Designing a nanobody against Avd

Our target is Avd, a bacterial protein from a diversity-generating retroelement. The site is a helical surface that mixes hydrophobic side chains with polar and charged ones.

Target sequence: MAASTTQAVPKLYDVILWLMGRVEKFPRSQKFTLGDRIVNISLDILDLLIEATYTRDRLALLRKANVQLEKLRYLIRICHDLKLLSAKQYAYVSNEINEAGKLLGGWIRSQSSSS

Starting nanobody: QVQLVESGGGLVQAGGSLRLSCAASGYTSGILLMGWYRQAPGKERELVAGILYSAPYTYYADSVKGRFTISRDNAKNTVYLQMNSLKPEDTAVYYCAAYAKGKRYIEYWGQGTQVTVSS

A model of the two together, with the target as the first chain:
């Protein structure tokens, strides 16, 4: 099954790049702590999903990416609580992460065996 | 270690075009993502465009969509930023960045290249 049949990768790529741009504007007190954590988790997700597109037995990679996405959700909530994101920015990124999570969840279900 | 060398900056009239290049060397097999940032005088640095190293995904900031195009030549380990319809507000130092994984992702930066757009 072709790597191009899933929309989770392009969705997360767009969200993650948007986040990296936003992190660049964080005050120094959060940029090299919370911001660095967000960037690293985000890039780990992308790396896992790209590897998954070229791996036949991909379920473990997808589940690991899903755990990292959950961690990212909590980090984004912290950004909102610390006022590092405006109300509009938080609403946007939360919606996009939720949609990406649905796509990733669908991909995981399509790969799960009924053995 | 990744080394990044930018070129192609300069002075240009509003409405003109420039093409920036960023050549990567060293540990290039670990690069996941490359991109261009810019920093105007008195402003914070901002992400302008990004490109995945091994897949055809690009990203553009809203302020440059439709005018700038990022591309790559993996055989040369080089990323390009084609900048068209330049405006005075595009005046900035442009930095190439690469994100490569060792134990964790590390940000590598070029020296920067000045782009000046005059009216």
């Amino acid at each position: 099954m072709a790597a191009s049949t899933t929309q989770a990768v392009p969705k997360l790529y767009d969200v993650i790049l948007w986040l990296m741009g936003r992190v660049e504007k964080f005050p120094r007190s959060q940029k090299f702590t919370l911001g660095d954590r967000i960037v690293n988790i985000s890039l780990d997700i992308l790396d896992l999903l790209i590897e998954a597109t070229y791996t036949r037995d991909r379920l473990a990679l997808l589940r690991k990416a899903n755990v990292q996405l959950e961690k990212l959700r909590y980090l984004i909530r912290i950004c909102h609580d610390l006022k590092l994101l405006s109300a509009k920015q938080y609403a946007y990124v939360s919606n996009e992460i939720n949609e990406a999570g649905k796509l990733l969840g669908g991909w995981i279900r399509s790969q799960s065996s009924s053995s | 270690q990744v080394q990044l060398v930018e070129s192609g900056g300069g002075l240009v009239q509003a409405g003109g075009s420039l093409r920036l290049s960023c050549a990567a060397s060293g540990y290039t097999s670990g690069i996941l993502l490359m991109g261009w940032y810019r920093q105007a005088p008195g402003k914070e640095r901002e992400l302008v465009a990004g490109i995945l190293y091994s897949a055809p995904y690009t990203y553009y900031a809203d302020s440059v969509k439709g005018r700038f195009t990022i591309s790559r030549d993996n055989a040369k380990n080089t990323v390009y930023l084609q900048m068209n319809s330049l405006k005075p507000e595009d005046t900035a130092v442009y930095y190439c960045a690469a994100y490569a994984k060792g134990k964790r992702y590390i940000e590598y930066w070029g020296q920067g290249t000045q782009v000046t757009v005059s009216s």

Residues are numbered sequentially along each chain, not by an antibody convention. The nanobody begins by meeting Avd with its three binding loops, CDR1 to CDR3, and part of its framework. Every structure and binding outcome here is a computed prediction, not an observation. We compare each variant with the incumbent, the best design so far.

1. True or false: changing tyrosine 99 to methionine and arginine 104 to asparagine costs the nanobody some binding? True; the predicted loss is large. In the incumbent's CDR3, Tyr99 rests against target Met20 and Leu43, while Arg104 forms a salt bridge with target Asp36 and touches Asn40. The variant cannot be placed reliably on Avd. A ring and a charge disappear together, so we cannot blame either alone.

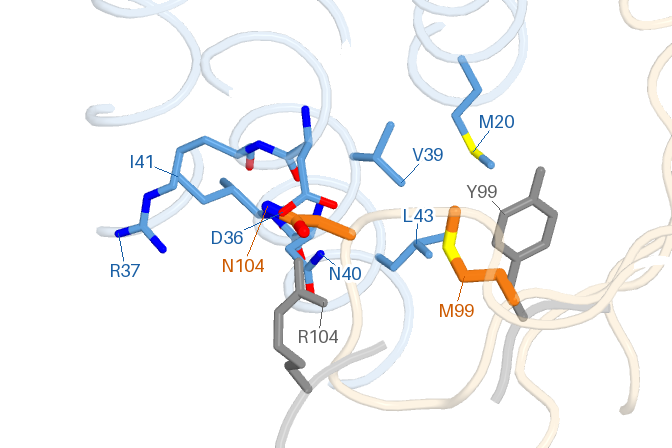
Tyrosine 99 to methionine and arginine 104 to asparagine, overlaid on the earlier pose, with old side chains gray, new ones orange, and target residues including Met20, Asp36 and Leu43 blue. In every panel, a dashed line is a polar contact in that particular model; the discussion ignores those that don't recur across predictions.

2. Leucine 33 to asparagine: keep or toss? Toss; predicted binding worsens sharply. Leu33 in CDR1 lies against target Leu17 and Met20, and with asparagine no dependable pose emerges. A polar amide is probably a poor partner for this greasy patch.

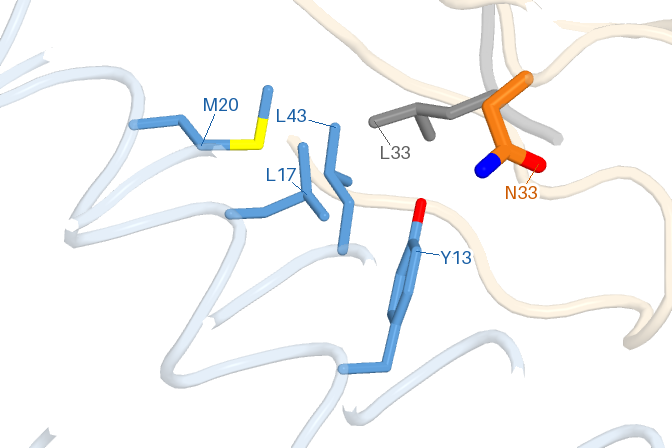
Leucine 33 to asparagine, overlaid on the earlier pose beside target Leu17 and Met20.

3. How does a variant with tyrosine 57 to phenylalanine and arginine 104 to serine compare with the incumbent? Its predicted affinity falls far short. Tyr57 in CDR2 covers target Val9, Pro10 and Tyr13. Phenylalanine preserves the ring, whereas serine cannot reproduce Arg104's salt bridge to target Asp36. The new pose is uncertain, however, and the two effects cannot be separated.

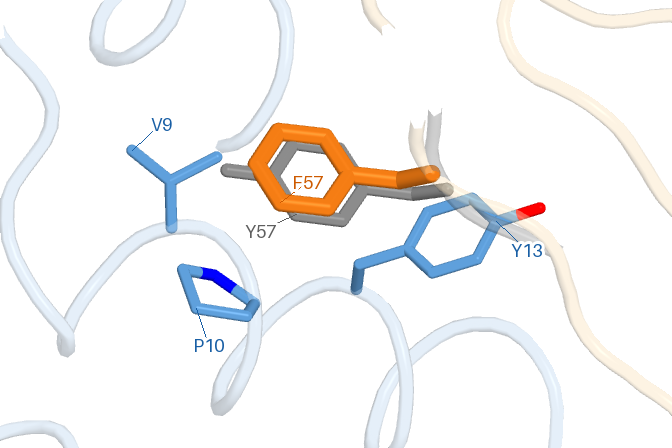
Tyrosine 57 to phenylalanine, with target Val9, Pro10 and Tyr13.

4. What happens if we change glycine 30 to serine and alanine 55 to leucine? Predicted binding improves, and both changes carry forward. Position 30 in CDR1 has no stable contact before or after. In CDR2, Leu55 reaches target Ile50 and Tyr54, where alanine makes no lasting contact. Added hydrophobic burial may outweigh losses elsewhere, including binder Lys101's salt bridge to target Asp44, though neither change is tested alone.

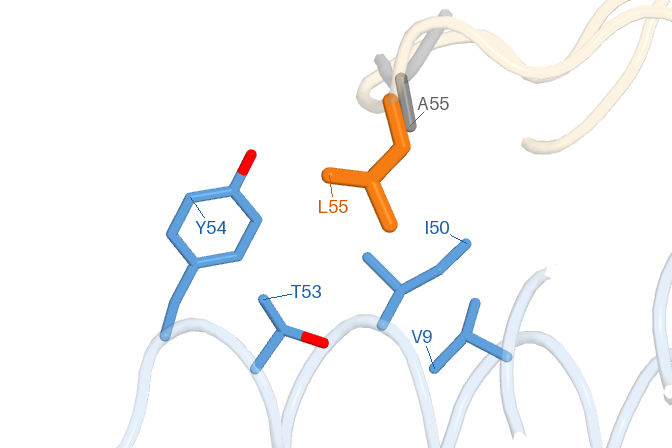
Alanine 55 to leucine, with target Ile50 and Tyr54.

5. True or false: changing tyrosine 99 to leucine weakens binding? True, and the computed loss is large. The incumbent's ring spans target Met20 and Leu43, while the variant has no trustworthy placement. Hydrophobic character alone seems insufficient here; shape probably matters too.

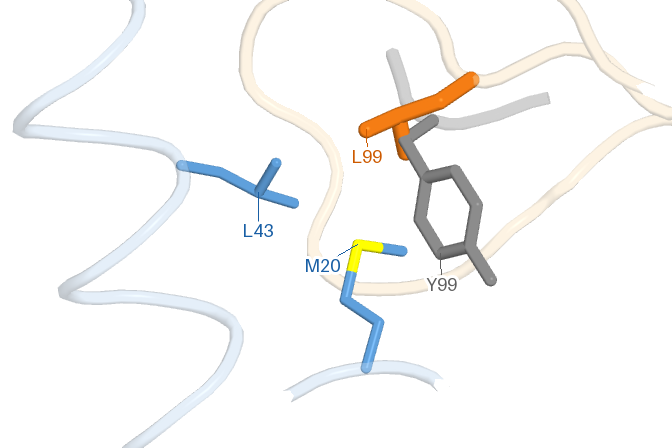
Tyrosine 99 to leucine, with target Met20 and Leu43.

6. Leucine 52 to glycine: keep or toss? Toss; modelled binding is much weaker. Leu52 in CDR2 nestles against target Tyr13 and Ile50, and without it the pose becomes uncertain. Glycine removes the side chain and loosens the backbone, either of which could hurt.

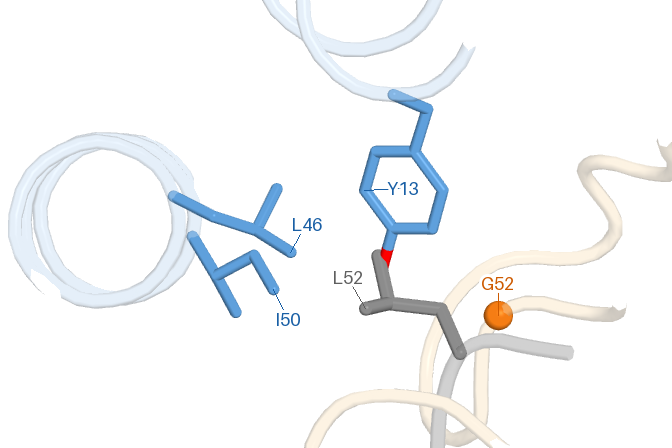
Leucine 52 to glycine, with target Tyr13, Leu46 and Ile50.

7. How does changing leucine 55 to tyrosine measure up? It falls short of the incumbent in predicted affinity. The ring keeps target Ile50 and trades Tyr54 for Val9 and Thr53. Some contacts appear elsewhere, but binder Leu33 leaves target Leu17 and Met20, and binder Tyr37 leaves target Glu24. The extra bulk may disturb the wider fit.

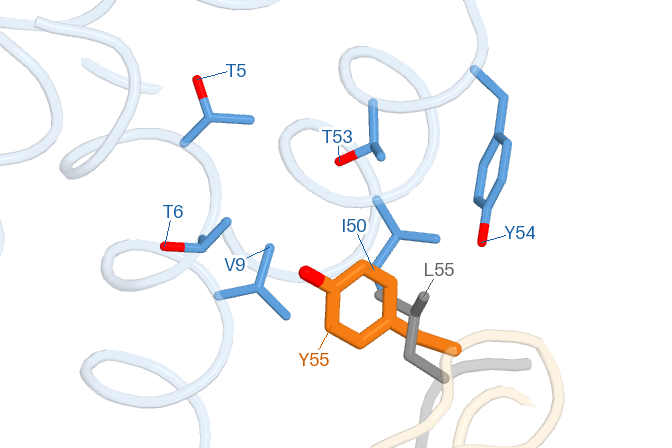
Leucine 55 to tyrosine, with target Val9, Ile50, Thr53 and Tyr54.

8. What happens to binding if we change arginine 104 to isoleucine? It is predicted to drop steeply. In this incumbent Arg104 only grazes target Asp36 and Asn40, and isoleucine just brushes Asn40. Binder Arg45 also stops packing against target Glu24. These small differences do not explain so large a loss.

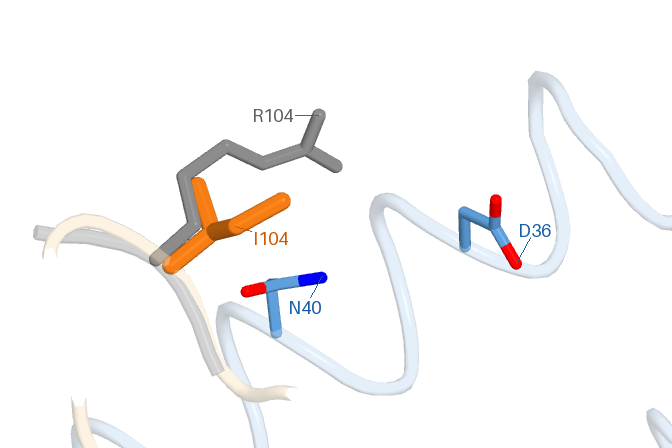
Arginine 104 to isoleucine, with target Asp36 and Asn40.

9. True or false: changing tyrosine 105 to tryptophan costs binding? False; predicted binding improves, and Trp105 joins the incumbent. In CDR3, the tyrosine lies against target Leu43 and Asp44, with backbone-mediated hydrogen bonds to Asn40 and Leu43. Tryptophan spreads over target Asn40, Leu43 and Asp47 and hydrogen-bonds to Asp44, while binder Leu32 gains target Leu46 and Ile50. A broad ring with a hydrogen-bond donor plausibly suits a hydrophobic spot edged by acids.

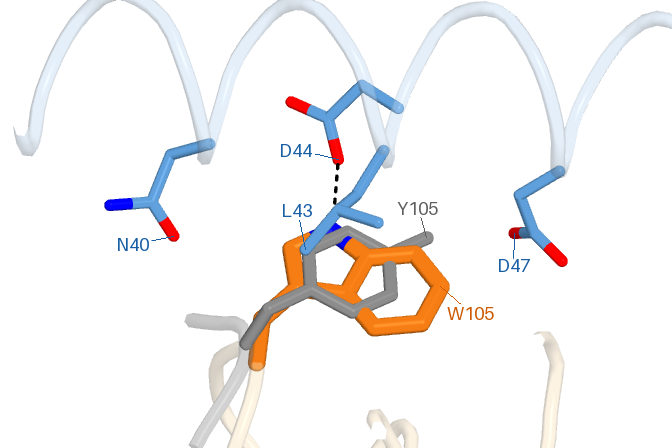
Tyrosine 105 to tryptophan, with target Asn40, Leu43, Asp44 and Asp47.

10. Leucine 52 to isoleucine: keep or toss? Toss; computed binding worsens. Isoleucine retains target Tyr13 and Ile50 and adds Leu46. Yet binder Leu33 loses target Leu17 and Met20, and binder Tyr57 loses its backbone hydrogen bond to target Tyr13. Branching closer to the backbone may nudge the neighbors out of place.

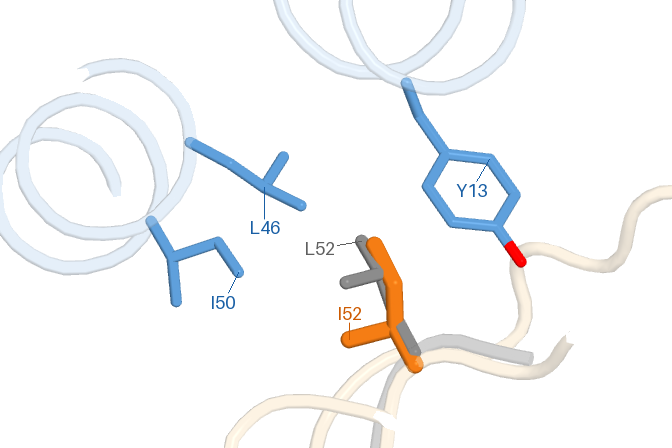
Leucine 52 to isoleucine, with target Tyr13, Leu46 and Ile50.

11. How does the tyrosine 57 to arginine variant compare with the incumbent? It falls far behind in predicted affinity. Arginine keeps target Pro10 and Tyr13 and gains a salt bridge to Asp14, but gives up Val9. Binder Leu32 also loses target Ile50, and binder Ser54 its backbone hydrogen bond to target Tyr54. An added charge pair apparently cannot replace the ring's fit.

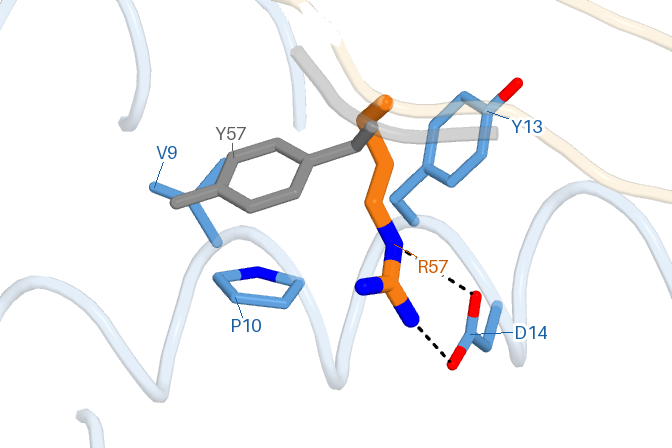
Tyrosine 57 to arginine, with target Val9, Pro10, Tyr13 and Asp14.

12. What happens if we change leucine 55 to tyrosine with Trp105 now in place? Predicted binding weakens again. Tyrosine keeps target Ile50 but loses Tyr54, and binder Leu32 parts from target Ile50, although binder Lys101 regains target Asp44. Leucine seems the better size in both backgrounds.

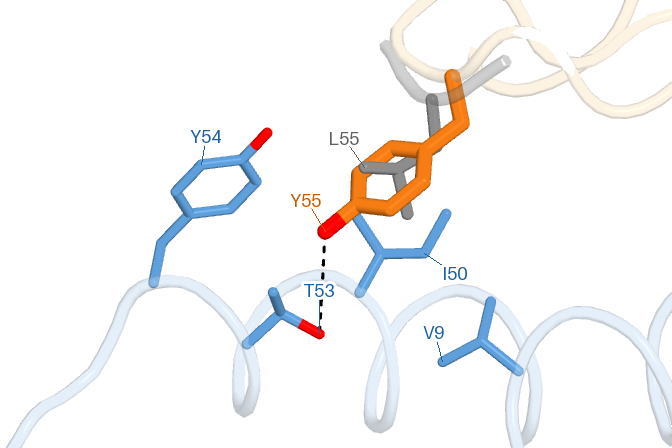
Leucine 55 to tyrosine, with target Ile50 and Tyr54.

13. True or false: changing leucine 33 to isoleucine and tyrosine 99 to alanine sacrifices binding? True; predicted binding declines. Position 33 keeps target Tyr13 but swaps Leu17 and Met20 for Leu46, while Ala99 reaches only target Leu43. Both positions thus let go of target Met20, a plausible cause. The contacts do not explain why this pair costs less than leucine at 99 does in an earlier incumbent.

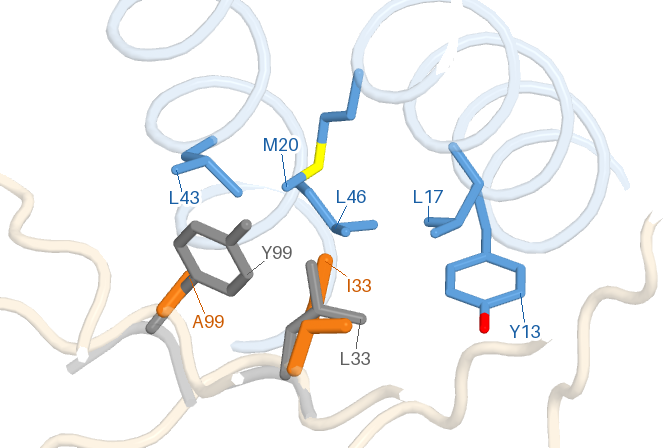
Leucine 33 to isoleucine and tyrosine 99 to alanine, with target Leu17, Met20 and Leu43.

14. Isoleucine 51 to valine with tyrosine 59 to phenylalanine: keep or toss? Toss; expected binding is far weaker. In CDR2, position 51 loses its backbone hydrogen bond to target Tyr13. The ring at 59 leaves target Tyr13, Leu17 and Trp18 for His80 and Ala87, outside the site. Together, two conservative changes appear to alter how the nanobody docks.

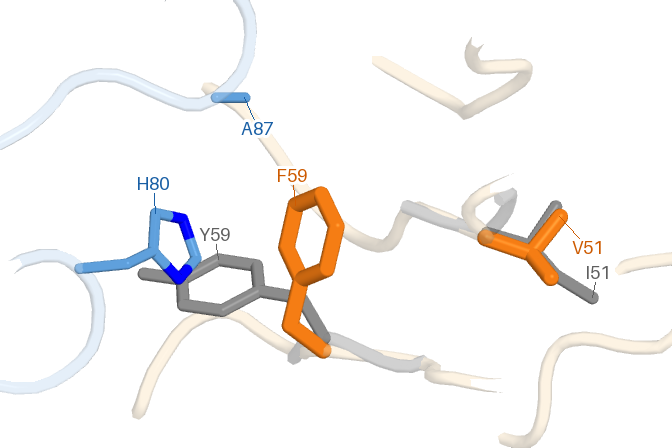
Isoleucine 51 to valine and tyrosine 59 to phenylalanine, with the old binder overlaid on the new pose near target His80 and Ala87.

15. How does leucine 32 to glycine, together with leucine 33 to tyrosine, fare against the incumbent? Far worse, by prediction. Binder Leu32 covers target Leu43, Leu46 and Ile50, and binder Leu33 covers target Tyr13, Leu17 and Met20. The variant finds no convincing pose, perhaps because of a cavity at 32, crowding at 33, or both.

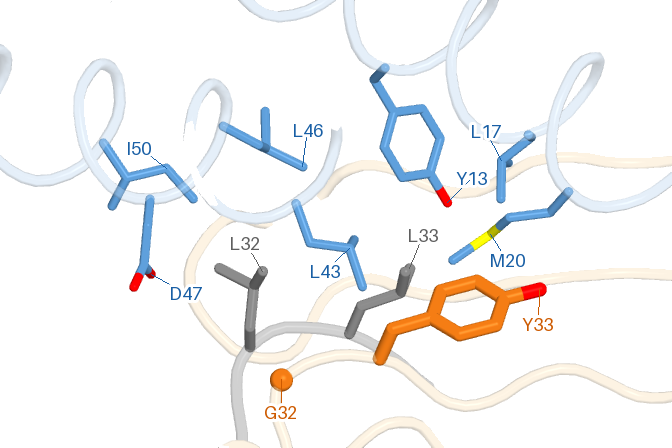
Leucine 32 to glycine and leucine 33 to tyrosine, with target Leu17, Met20, Leu43 and Ile50.

16. What happens with tyrosine 57 to valine and tyrosine 99 to tryptophan? Modelled binding gets weaker. Val57 still touches target Pro10 and Tyr13, but loses Val9 and the backbone hydrogen bond to Tyr13. Trp99 retains target Met20 and Leu43, while binder Leu47 loses target Gly21. Reduced coverage at 57 may contribute, but we cannot rule out the larger ring at 99.

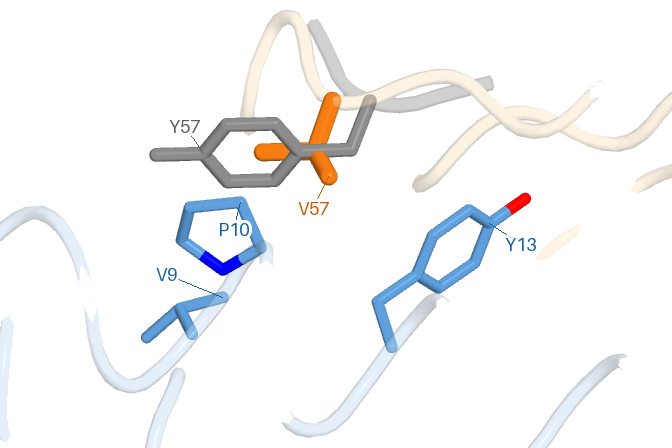
Tyrosine 57 to valine, with target Val9, Pro10 and Tyr13.

17. True or false: changing leucine 52 to glycine costs binding when the nanobody carries Trp105? True; the predicted loss is again large, with no reliable pose. The improved CDR3 apparently cannot make up for removing the side chain that meets target Tyr13 and Ile50.

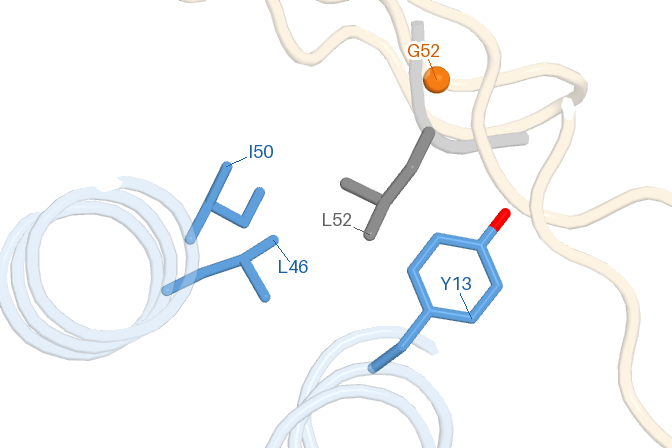
Leucine 52 to glycine, with target Tyr13, Leu46 and Ile50.

18. Glycine 50 to arginine with isoleucine 51 to leucine: keep or toss? Toss; predicted binding falls sharply. Both CDR2 positions exchange backbone hydrogen bonds to target Tyr13 for glancing contact. The nanobody shifts, and its Leu32 and Leu33 lose hydrophobic partners. There may be no room for arginine, though its effect is not isolated.

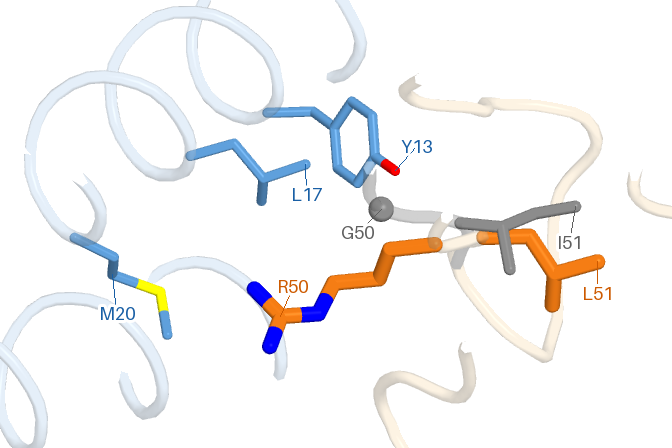
Glycine 50 to arginine and isoleucine 51 to leucine, with target Tyr13, Leu17 and Met20.

19. How does the glutamate 107 to arginine variant compare? It outperforms the incumbent in predicted affinity and replaces it. Glu107 in CDR3 sits near target Glu24, acid beside acid, and arginine turns that likely repulsion into a salt bridge. Meanwhile, binder Lys101 moves its salt bridge from target Asp47 to Asp44.

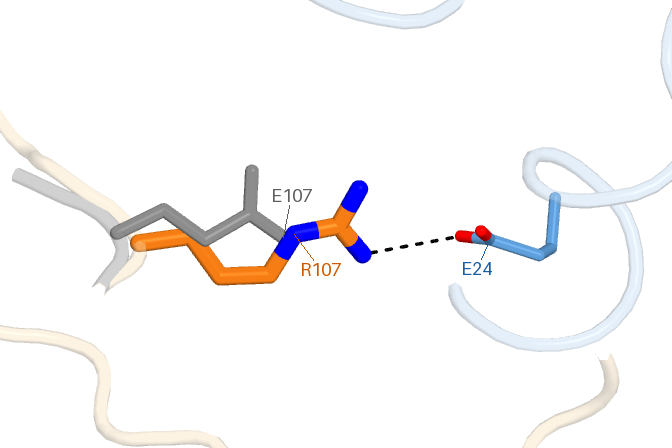
Glutamate 107 to arginine, with target Glu24.

The best design is variant 19, which combines glycine 30 to serine, alanine 55 to leucine, tyrosine 105 to tryptophan and glutamate 107 to arginine. Its interface is modelled with confidence, and it is predicted to bind far better than the starting nanobody.

Final sequence: QVQLVESGGGLVQAGGSLRLSCAASGYTSSILLMGWYRQAPGKERELVAGILYSLPYTYYADSVKGRFTISRDNAKNTVYLQMNSLKPEDTAVYYCAAYAKGKRWIRYWGQGTQVTVSS

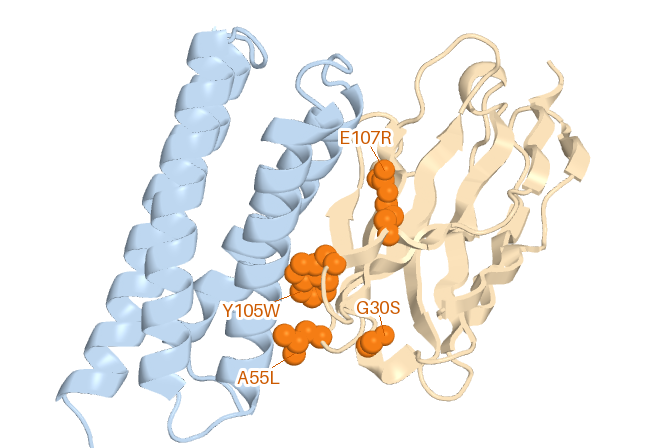
The whole final complex, with Avd pale blue, the nanobody pale orange, and side chains that differ from the start as orange spheres.

So what does Avd want from a binder? The predictions favor closely fitted hydrophobic cover for target Tyr13, Leu17, Met20, Leu43 and Ile50, supplied by binder leucines at 32, 33 and 52 and tyrosines at 57, 59 and 99. They also favor keeping the backbone hydrogen bonds from binder Gly50, Ile51 and Tyr57 to target Tyr13. Around this core, they prefer leucine over tyrosine at 55 beside target Tyr54, tryptophan at 105 across target Leu43 and Asp44, and a positive side chain at 107 facing target Glu24.

The predictions disfavor shrinking the core, making it polar or charged, and even rebranching a well-fitted leucine. They also argue for keeping binder Arg104, since every variant that replaces it fares far worse, even when its contacts look slight. A new contact is favored only when the interface as a whole benefits, so always check what is lost elsewhere.